# A helical minibinder against a DUF3179 domain

The starting design is a 69-residue minibinder with three helices, set against a DUF3179 domain-containing protein from Chloroflexota. All structures and binding outcomes here are computational predictions, not experimental measurements.

Target: MNLHPDTLVLDKRGSYGRDVYDGYYDNGSTGVIGESNKDRRLPKKELVMGMTVSGFAKAYPFSAISQESVINDHFAGEEVVITFDPTSESGAAFVRRLNGRNLTFEPAPGRAGVALMRDQETGSLWQVLTGQAVEGDLFGERLERLPSHYSFWFAWSDSHPQTELYGDATG

Starting design: MSEKKKLFNEKFEELEEMLENGIPIDEELFKELKKLLKELDFEDDEEYIEYMEAKMEIMQSYTDFLYNQ

Predicted complex (target, then binder):
Amino acid sequence: MNLHPDTLVLDKRGSYGRDVYDGYYDNGSTGVIGESNKDRRLPKKELVMGMTVSGFAKAYPFSAISQESVINDHFAGEEVVITFDPTSESGAAFVRRLNGRNLTFEPAPGRAGVALMRDQETGSLWQVLTGQAVEGDLFGERLERLPSHYSFWFAWSDSHPQTELYGDATG
Amino acid sequence: MSEKKKLFNEKFEELEEMLENGIPIDEELFKELKKLLKELDFEDDEEYIEYMEAKMEIMQSYTDFLYNQ
Repeated sequence: MNLHPDTLVLDKRGSYGRDVYDGYYDNGSTGVIGESNKDRRLPKKELVMGMTVSGFAKAYPFSAISQESVINDHFAGEEVVITFDPTSESGAAFVRRLNGRNLTFEPAPGRAGVALMRDQETGSLWQVLTGQAVEGDLFGERLERLPSHYSFWFAWSDSHPQTELYGDATG
Repeated sequence: MSEKKKLFNEKFEELEEMLENGIPIDEELFKELKKLLKELDFEDDEEYIEYMEAKMEIMQSYTDFLYNQ
């Protein structure tokens, strides 16, 4: 078995305009030799979900997101919630301020394979990947999504040397 | 190239076509890609990184698609 043109086939996606190329093909993501990952707070191949807000960066390890399922956080002046869907192994980030009120989320039992969370303020149920309220007093409301980027820790930390890391303060 | 890598690449191209054409993602296709990826053997770190980058692209594209529905 050898390295195959399959890598080249994956590169065909470049014309779609995704940030994957812009974020991954900097010096830190491809031509890395040896000592590129200097931030030892996580193993270099740990997967993280990274966000930038107002020039500040924060990474959330998927190991933490998957274990906690719903993380309420405050970052760069924003009230945020970080979510995880175990079926797709995917995470998302949203502003948890709605109609002038901060909502506090907790995991809720899923339905028909759809992961859910509940806000403590009204008891409404929300889909974790869309931020859509699907039951309760806030039915029909939708959280504002924050842009996020999935990355290896070595790539994220190289691109954002001053990044915060979720879990660092709890260690 | 192994038969499982060929099948993964075929399914990944299928997903990319669906995304380009605005076709709703069938959750079964996503599950097939995840299953195939777990079954692949990688020769070295470089190959592992390349396929994990494809996985991350799949995950991000799926969440983008869901949110924009």

Helix 3 makes most of the contacts. Its early turns and middle lie against the target's L47 and the strand residues Y150, S151 and F152, while its far end reaches the target's loops at L129, R142 and R145. Helix 2 meets the target's T87, S88 and E89. Each mutant is built on the current lead, the best design so far, and compared with it. Swaps always refer to the binder.

## Along helix 3

The first mutant combines E57R, M59H and Y67F. E57 forms a salt bridge with the target's R18, and M59 rests on the target's F62, S90 and Y150. Y67 lies against the target's F94, T130, R142 and R145, with a backbone hydrogen bond to R142. The mutant scores far below the starting design, and the model cannot place it reliably. Repulsion between the new arginine and the target's R18 is plausible, but any of the swaps could be responsible.

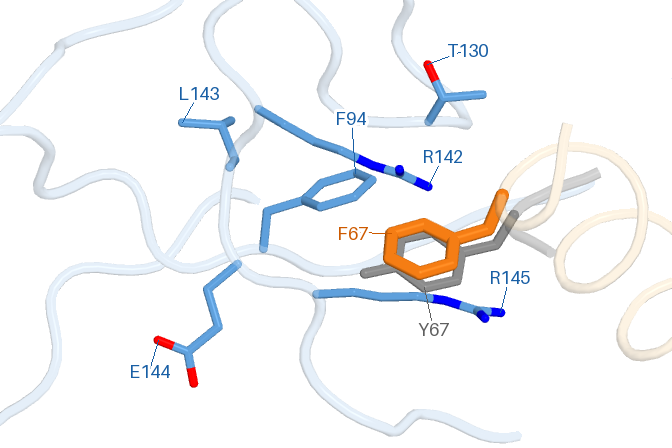
Y67F near the target's F94, T130, R142 and R145, with the old side chain gray, the new one orange and the target's residues blue. These views use one predicted model apiece and draw its polar contacts as dashes; some don't hold up in repeat predictions, and the text doesn't count them.

M1L, E50L and Y67E come next. M1 has no stable contact, E50 hydrogen-bonds to the target's T7, and Y67 occupies the loop site just described. Predicted affinity decreases sharply. L50 touches the target's P5 instead, and E67 keeps contact only with the target's R145. The binder shifts, losing its Q60 hydrogen bond to the target's Y150 backbone and its D64 salt bridge to R145. Glutamate probably cannot replace the ring's broad surface, though that swap is not isolated.

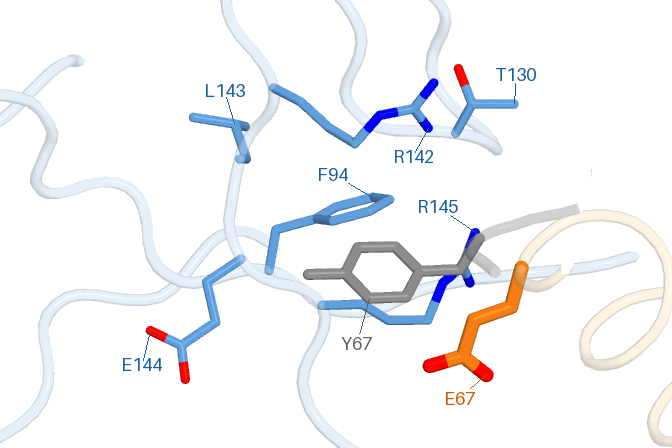
Y67E beside the target's F94, T130, R142 and R145.

Another mutant carries K5E, E16L and E50D. K5 holds no lasting contact, E16 grazes the target's R13, and E50 bonds to the target's T7. It is predicted to bind much worse, and its placement is uncertain. Aspartate may be too short to reach the threonine, but the helix 1 swaps could also matter.

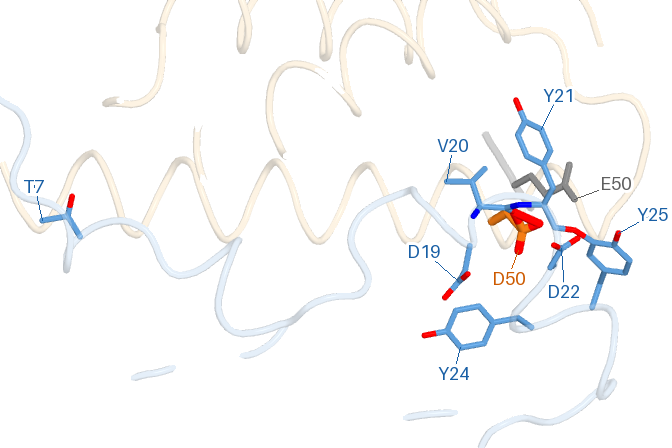
E50D with the target's T7, Y21, Y24 and Y25.

E43D changes a loop residue with no regular partner, and L66M changes a leucine resting on the target's L129. The score is essentially unchanged. M66 keeps that contact, suggesting that a flexible hydrophobic chain can stand in for leucine. The binder moves and its Q60 hydrogen bond to the target's Y150 disappears, at no evident net cost. The starting design remains the current lead.

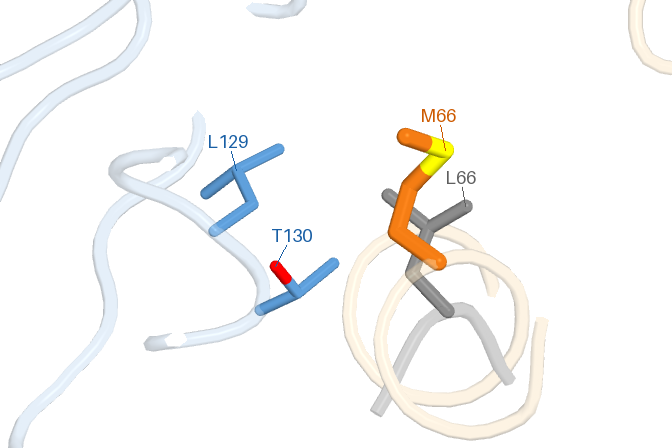
L66M next to the target's L129 and T130.

S61A alters a serine that only brushes the target's R18. This mutant scores above the starting design and becomes the current lead. A61 makes no steady contact, and the shifted binder again loses the Q60 hydrogen bond, so the contacts do not explain the gain. Alanine favors a helix more than serine does, which may steady helix 3.

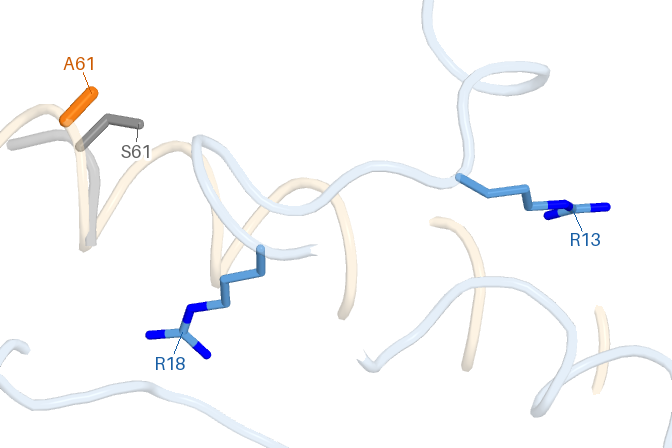
S61A near the target's R13 and R18.

E53L replaces a glutamate lying against the target's Y21. Predicted affinity stays about level, and the swap is not kept. Leucine touches the same ring, and a shift brings the binder's I49 onto the target's I33. This contact apparently does not need a charge.

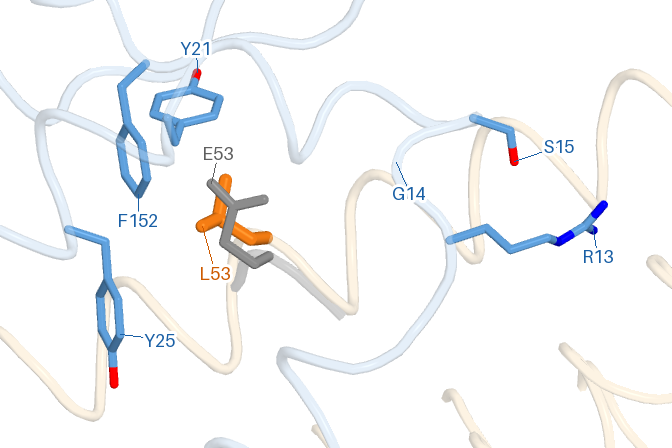
E53L among the target's Y21, Y25 and F152.

## Facing the target's K45, S88 and L129

F12Y, Y48D and Y62K are made together. F12 has no steady partner in the current lead, Y48 leans on the target's K45 and F152, and Y62 covers the target's S88 and L129. The mutant is far inferior by the score. D48 forms a salt bridge with the target's K45 but leaves F152, while Y12 and K62 hold no stable contact. One new charge pair probably cannot repay the loss of aromatic packing.

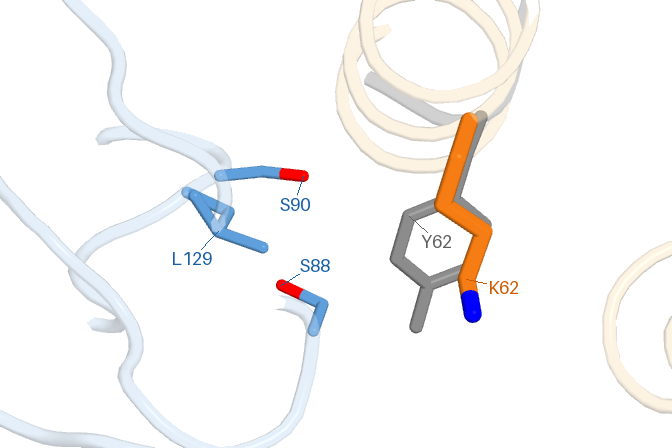
Y62K beside the target's S88, S90 and L129.

E46V changes a residue without a lasting contact, and its companion Y51T removes a ring from the target's L10. Predicted affinity decreases steeply. The binder shifts, and neither new residue engages the target. The lost ring may matter, and both valine and threonine branch close to the backbone, which tends to weaken a helix.

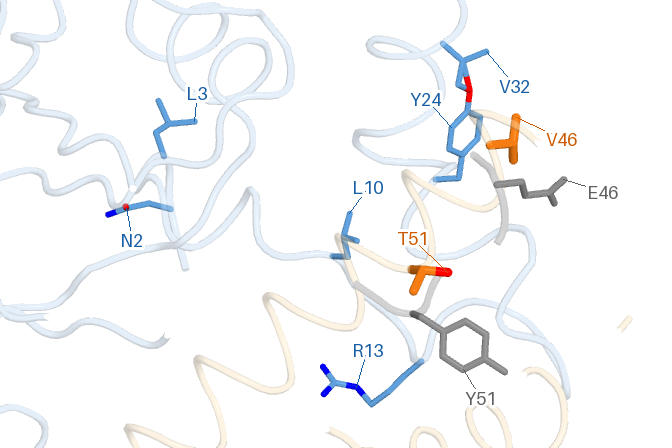
E46V and Y51T with the target's L3, L10, Y24 and V32.

E53Q revisits the glutamate against the target's Y21. It scores about the same as the current lead and is set aside. Glutamine keeps the ring contact and adds a hydrogen bond to the target's R18 backbone. Since glutamate, leucine and glutamine fare alike, this position appears permissive.

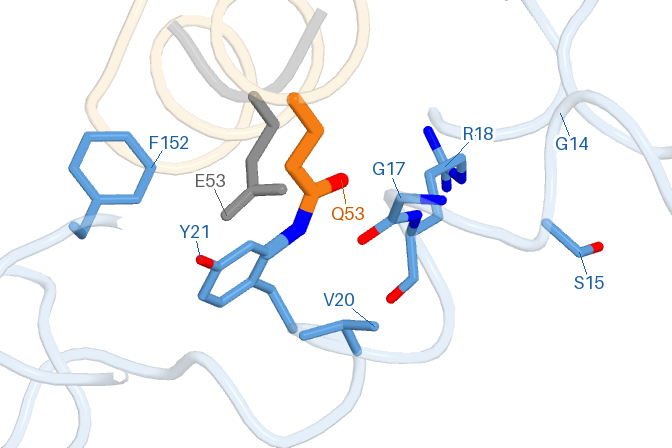
E53Q near the target's R18 and Y21.

The next mutant has E57L, Y62F and L66E. E57 now merely skims the target's G14, Y62 sits on the target's S88 and L129, and L66 shares that same L129. It is predicted to bind far worse. L57 finds the target's Y24, while F62 and E66 keep their predecessors' partners. A carboxylate against a hydrophobic leucine is a likely liability, although the swaps cannot be separated here.

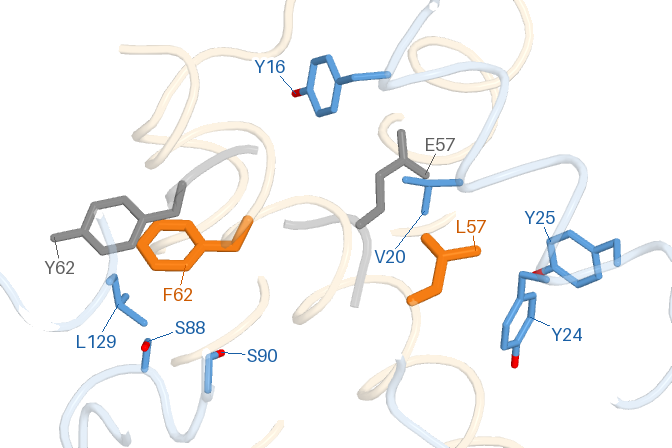
Y62F and E57L with the target's Y24, S88 and L129.

K38E and K55E reverse lysines that each form a salt bridge with the target's E89, and L66S shortens the leucine on the target's L129. The score falls well below the current lead's. E38 loses contact, E55 puts negative charge next to the target's E89, and S66 hardly reaches the loops. The binder's M59 also slips off the target's S90. Repulsion and lost packing probably both contribute.

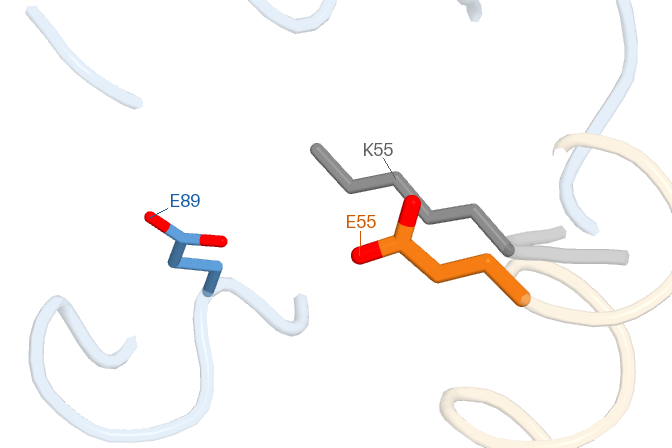
K55E facing the target's E89.

## The strand surface around the target's Y150

A54K is paired with M56F. A54 lightly touches the target's L10, and M56 lies across the target's Y150, S151 and F152. Predicted affinity increases, and both swaps enter the current lead. F56 keeps those partners and reaches the target's L47 as well, whereas K54 has no steady contact. In the adjusted pose, the binder's I49 gains the target's F154 and M59 leaves the target's S90. A broad nonpolar ring filling this hydrophobic patch is the likeliest explanation, though the lysine may contribute.

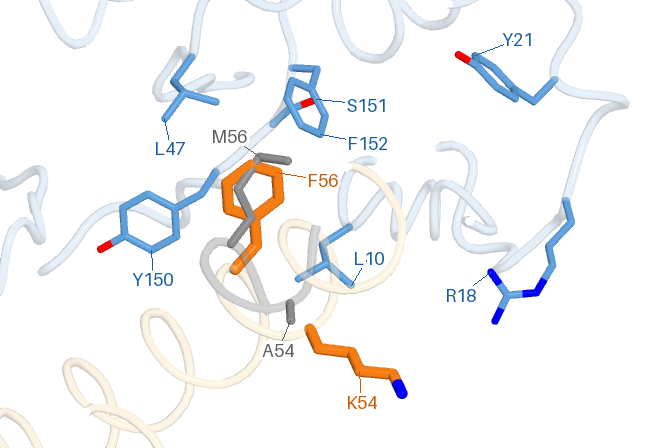
M56F and A54K with the target's L10, L47, Y150 and F152.

F56E, made alone, replaces that ring on the target's L47, Y150, S151 and F152. The mutant scores far below the current lead, with no dependable binding position. Here the loss belongs to one swap. Glutamate probably fails because it removes the packing surface and brings a charge into a largely nonpolar site.

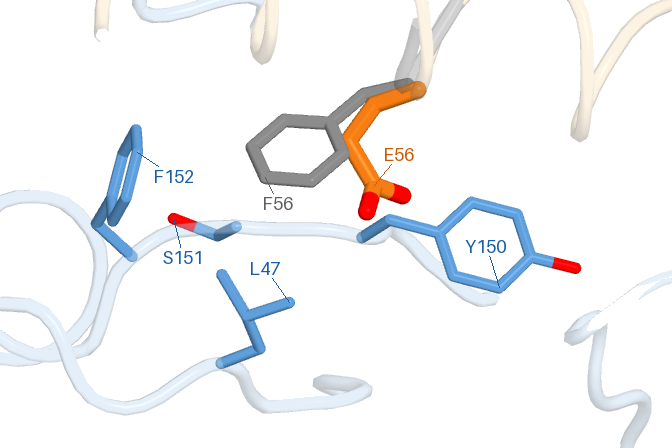
F56E laid onto the earlier design's pose, beside the target's L47, Y150, S151 and F152.

F56Y adds a hydroxyl to the same ring, while L66I reshapes the side chain on the target's L129. This pair is predicted to bind much worse. I66 keeps its partner, but Y56 loses the target's F152. As the binder shifts, its F30 and I49 gain contacts, but M52 leaves the target's L47 and K55 loses its salt bridge to E89. The hydroxyl may fit poorly, or isoleucine may disturb the helix.

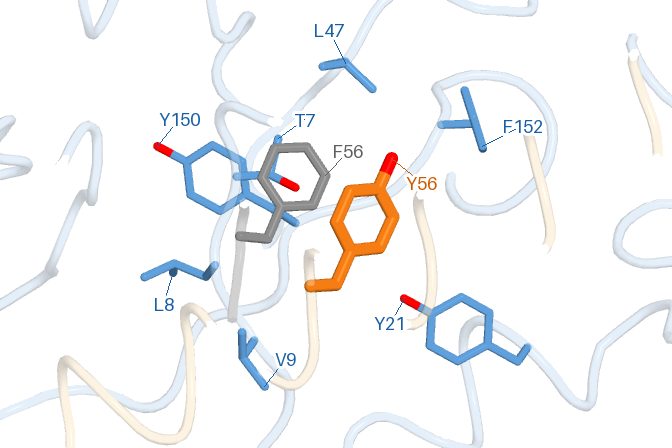
F56Y among the target's L47, Y150 and F152.

## Around the target's T87 to S90

L19I, K34F and M59Q arrive together. L19 has no regular contact at this stage, K34 hydrogen-bonds to the target's T87 backbone, and M59 touches the target's F62 and Y150. The mutant is superior by the score, so all three swaps are carried forward.

I19 remains without a partner, and F34 settles on the target's S88. Q59 hydrogen-bonds to the backbone of the target's S88 and E89 while lying against S90 and Y150. The binder's K38 takes over the bond to the target's T87, and its Y62 and T63 gain contact with the target's L129. Glutamine's flexible reach and amide may suit this exposed backbone in a way that methionine, or the histidine tried earlier, does not. Still, no swap can be credited alone.

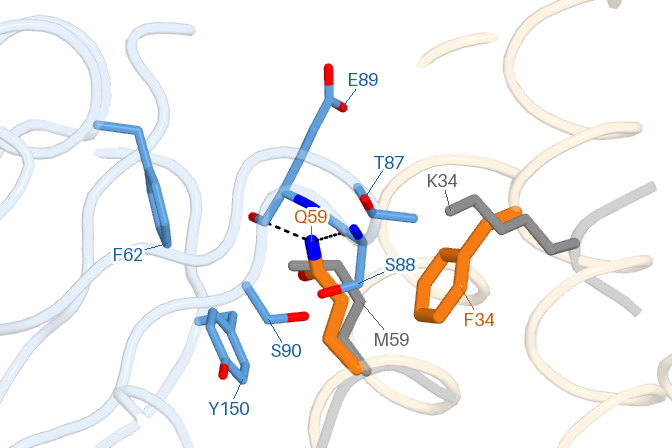
M59Q and K34F with the target's T87, S88, E89, S90 and Y150.

K55Y and L66F put rings in place of the lysine paired with the target's E89 and the leucine on the target's L129. Predicted affinity decreases greatly. The binder adopts a different pose, in which Y55 only grazes the target's S88, S90 and Y150, and F66 has no stable partner. The lost salt bridge, the extra bulk or both may be the cause.

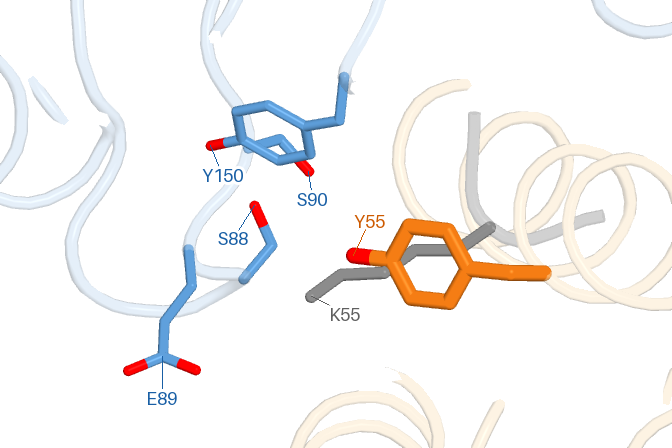
K55Y near the target's S88, E89, S90 and Y150.

K38T, K55R and F56H form another set. K38 bonds to the target's T87 backbone and touches E89, K55 pairs with that glutamate, and F56 covers the hydrophobic patch. The mutant scores below the current lead. R55 preserves the salt bridge, but T38 loses contact. H56 hydrogen-bonds to the target's Y150 backbone and keeps its contacts with Y150, S151 and F152, yet no longer reaches L47. The shorter chain at 38 and the smaller, more polar ring at 56 are both plausible costs.

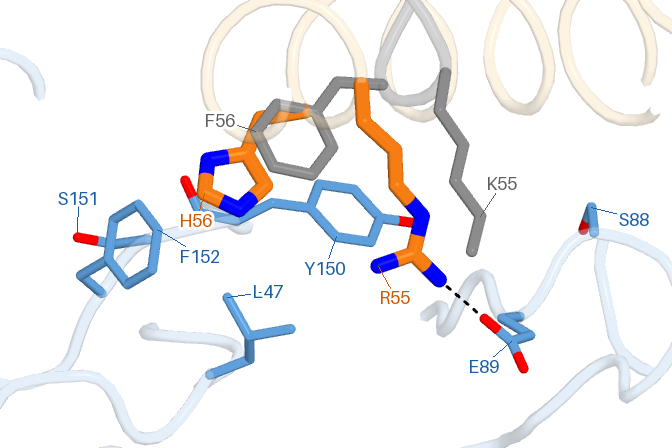
F56H and K55R with the target's L47, E89, Y150 and F152.

## Positions 46 and 62 of helix 3

E46L changes a glutamate that has no steady target contact. Predicted affinity is little changed, and the current lead stands. Leucine finds no partner either. This tolerance hints that the earlier loss with E46V and Y51T came from position 51, or from valine's shape, rather than from removing the charge.

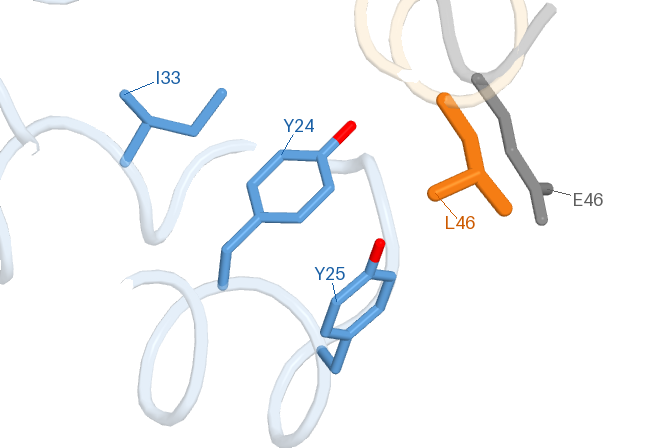
E46L near the target's Y24, Y25 and I33.

Y62F removes the hydroxyl from the ring on the target's S88 and L129. The mutant scores level with the current lead and is not adopted. Phenylalanine keeps both contacts, so the hydroxyl seems dispensable. That points to E57L or L66E as the trouble in the earlier mutant containing Y62F.

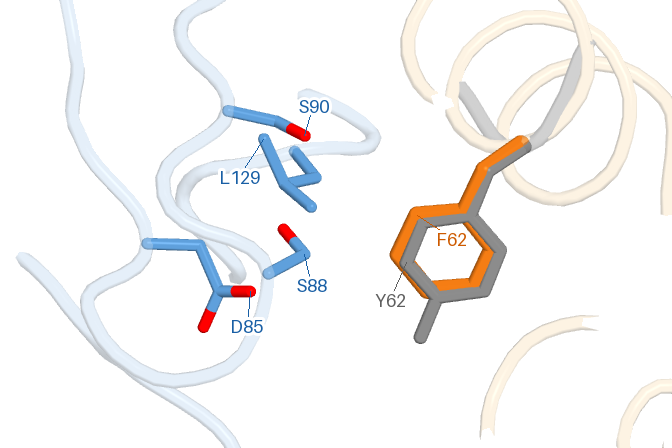
Y62F beside the target's D85, S88, S90 and L129.

## The interface as a whole

The best design carries L19I, K34F, A54K, M56F, M59Q and S61A. It scores far above the starting design, and its modelled interface is confident.

Final design: MSEKKKLFNEKFEELEEMIENGIPIDEELFKELFKLLKELDFEDDEEYIEYMEKKFEIQQAYTDFLYNQ

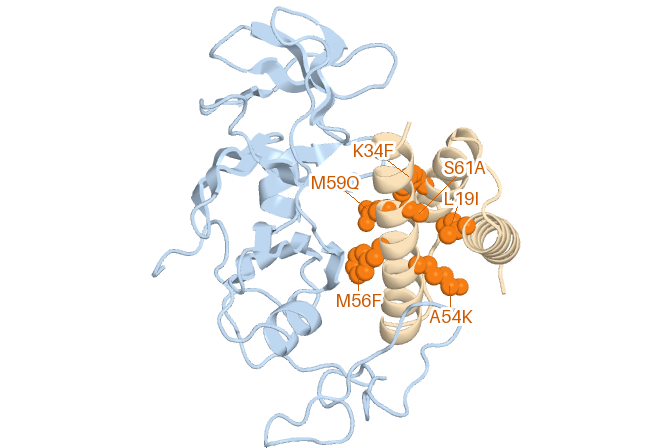
The whole final complex, with the target pale blue, the binder pale orange and the side chains that differ from the start as orange spheres.

The predictions favor a nonpolar center, with phenylalanine at binder position 56 on the target's L47, Y150, S151 and F152. The binder's Y48, I49 and M52 add further cover for that F152. Around the target's T87 to S90, the favored combination is phenylalanine at 34, lysine at 38, a positive charge at 55 and glutamine at 59.

At the far end of helix 3, the predictions favor tyrosine or phenylalanine at 62 and leucine or methionine at 66, both on the target's L129. The binder's Y67 stays against the target's T130, R142 and R145, and its D45 and D64 pair with the target's K45 and R145. Alanine is preferred to serine at 61, while 46 and 53 accept some variety.

The clearest thing to avoid is glutamate at 56. Evidence from combined swaps also argues against more polar rings there, acids facing the target's E89, polar or bulky replacements at 66, and loss of the aromatic residues at 48, 51, 62 and 67.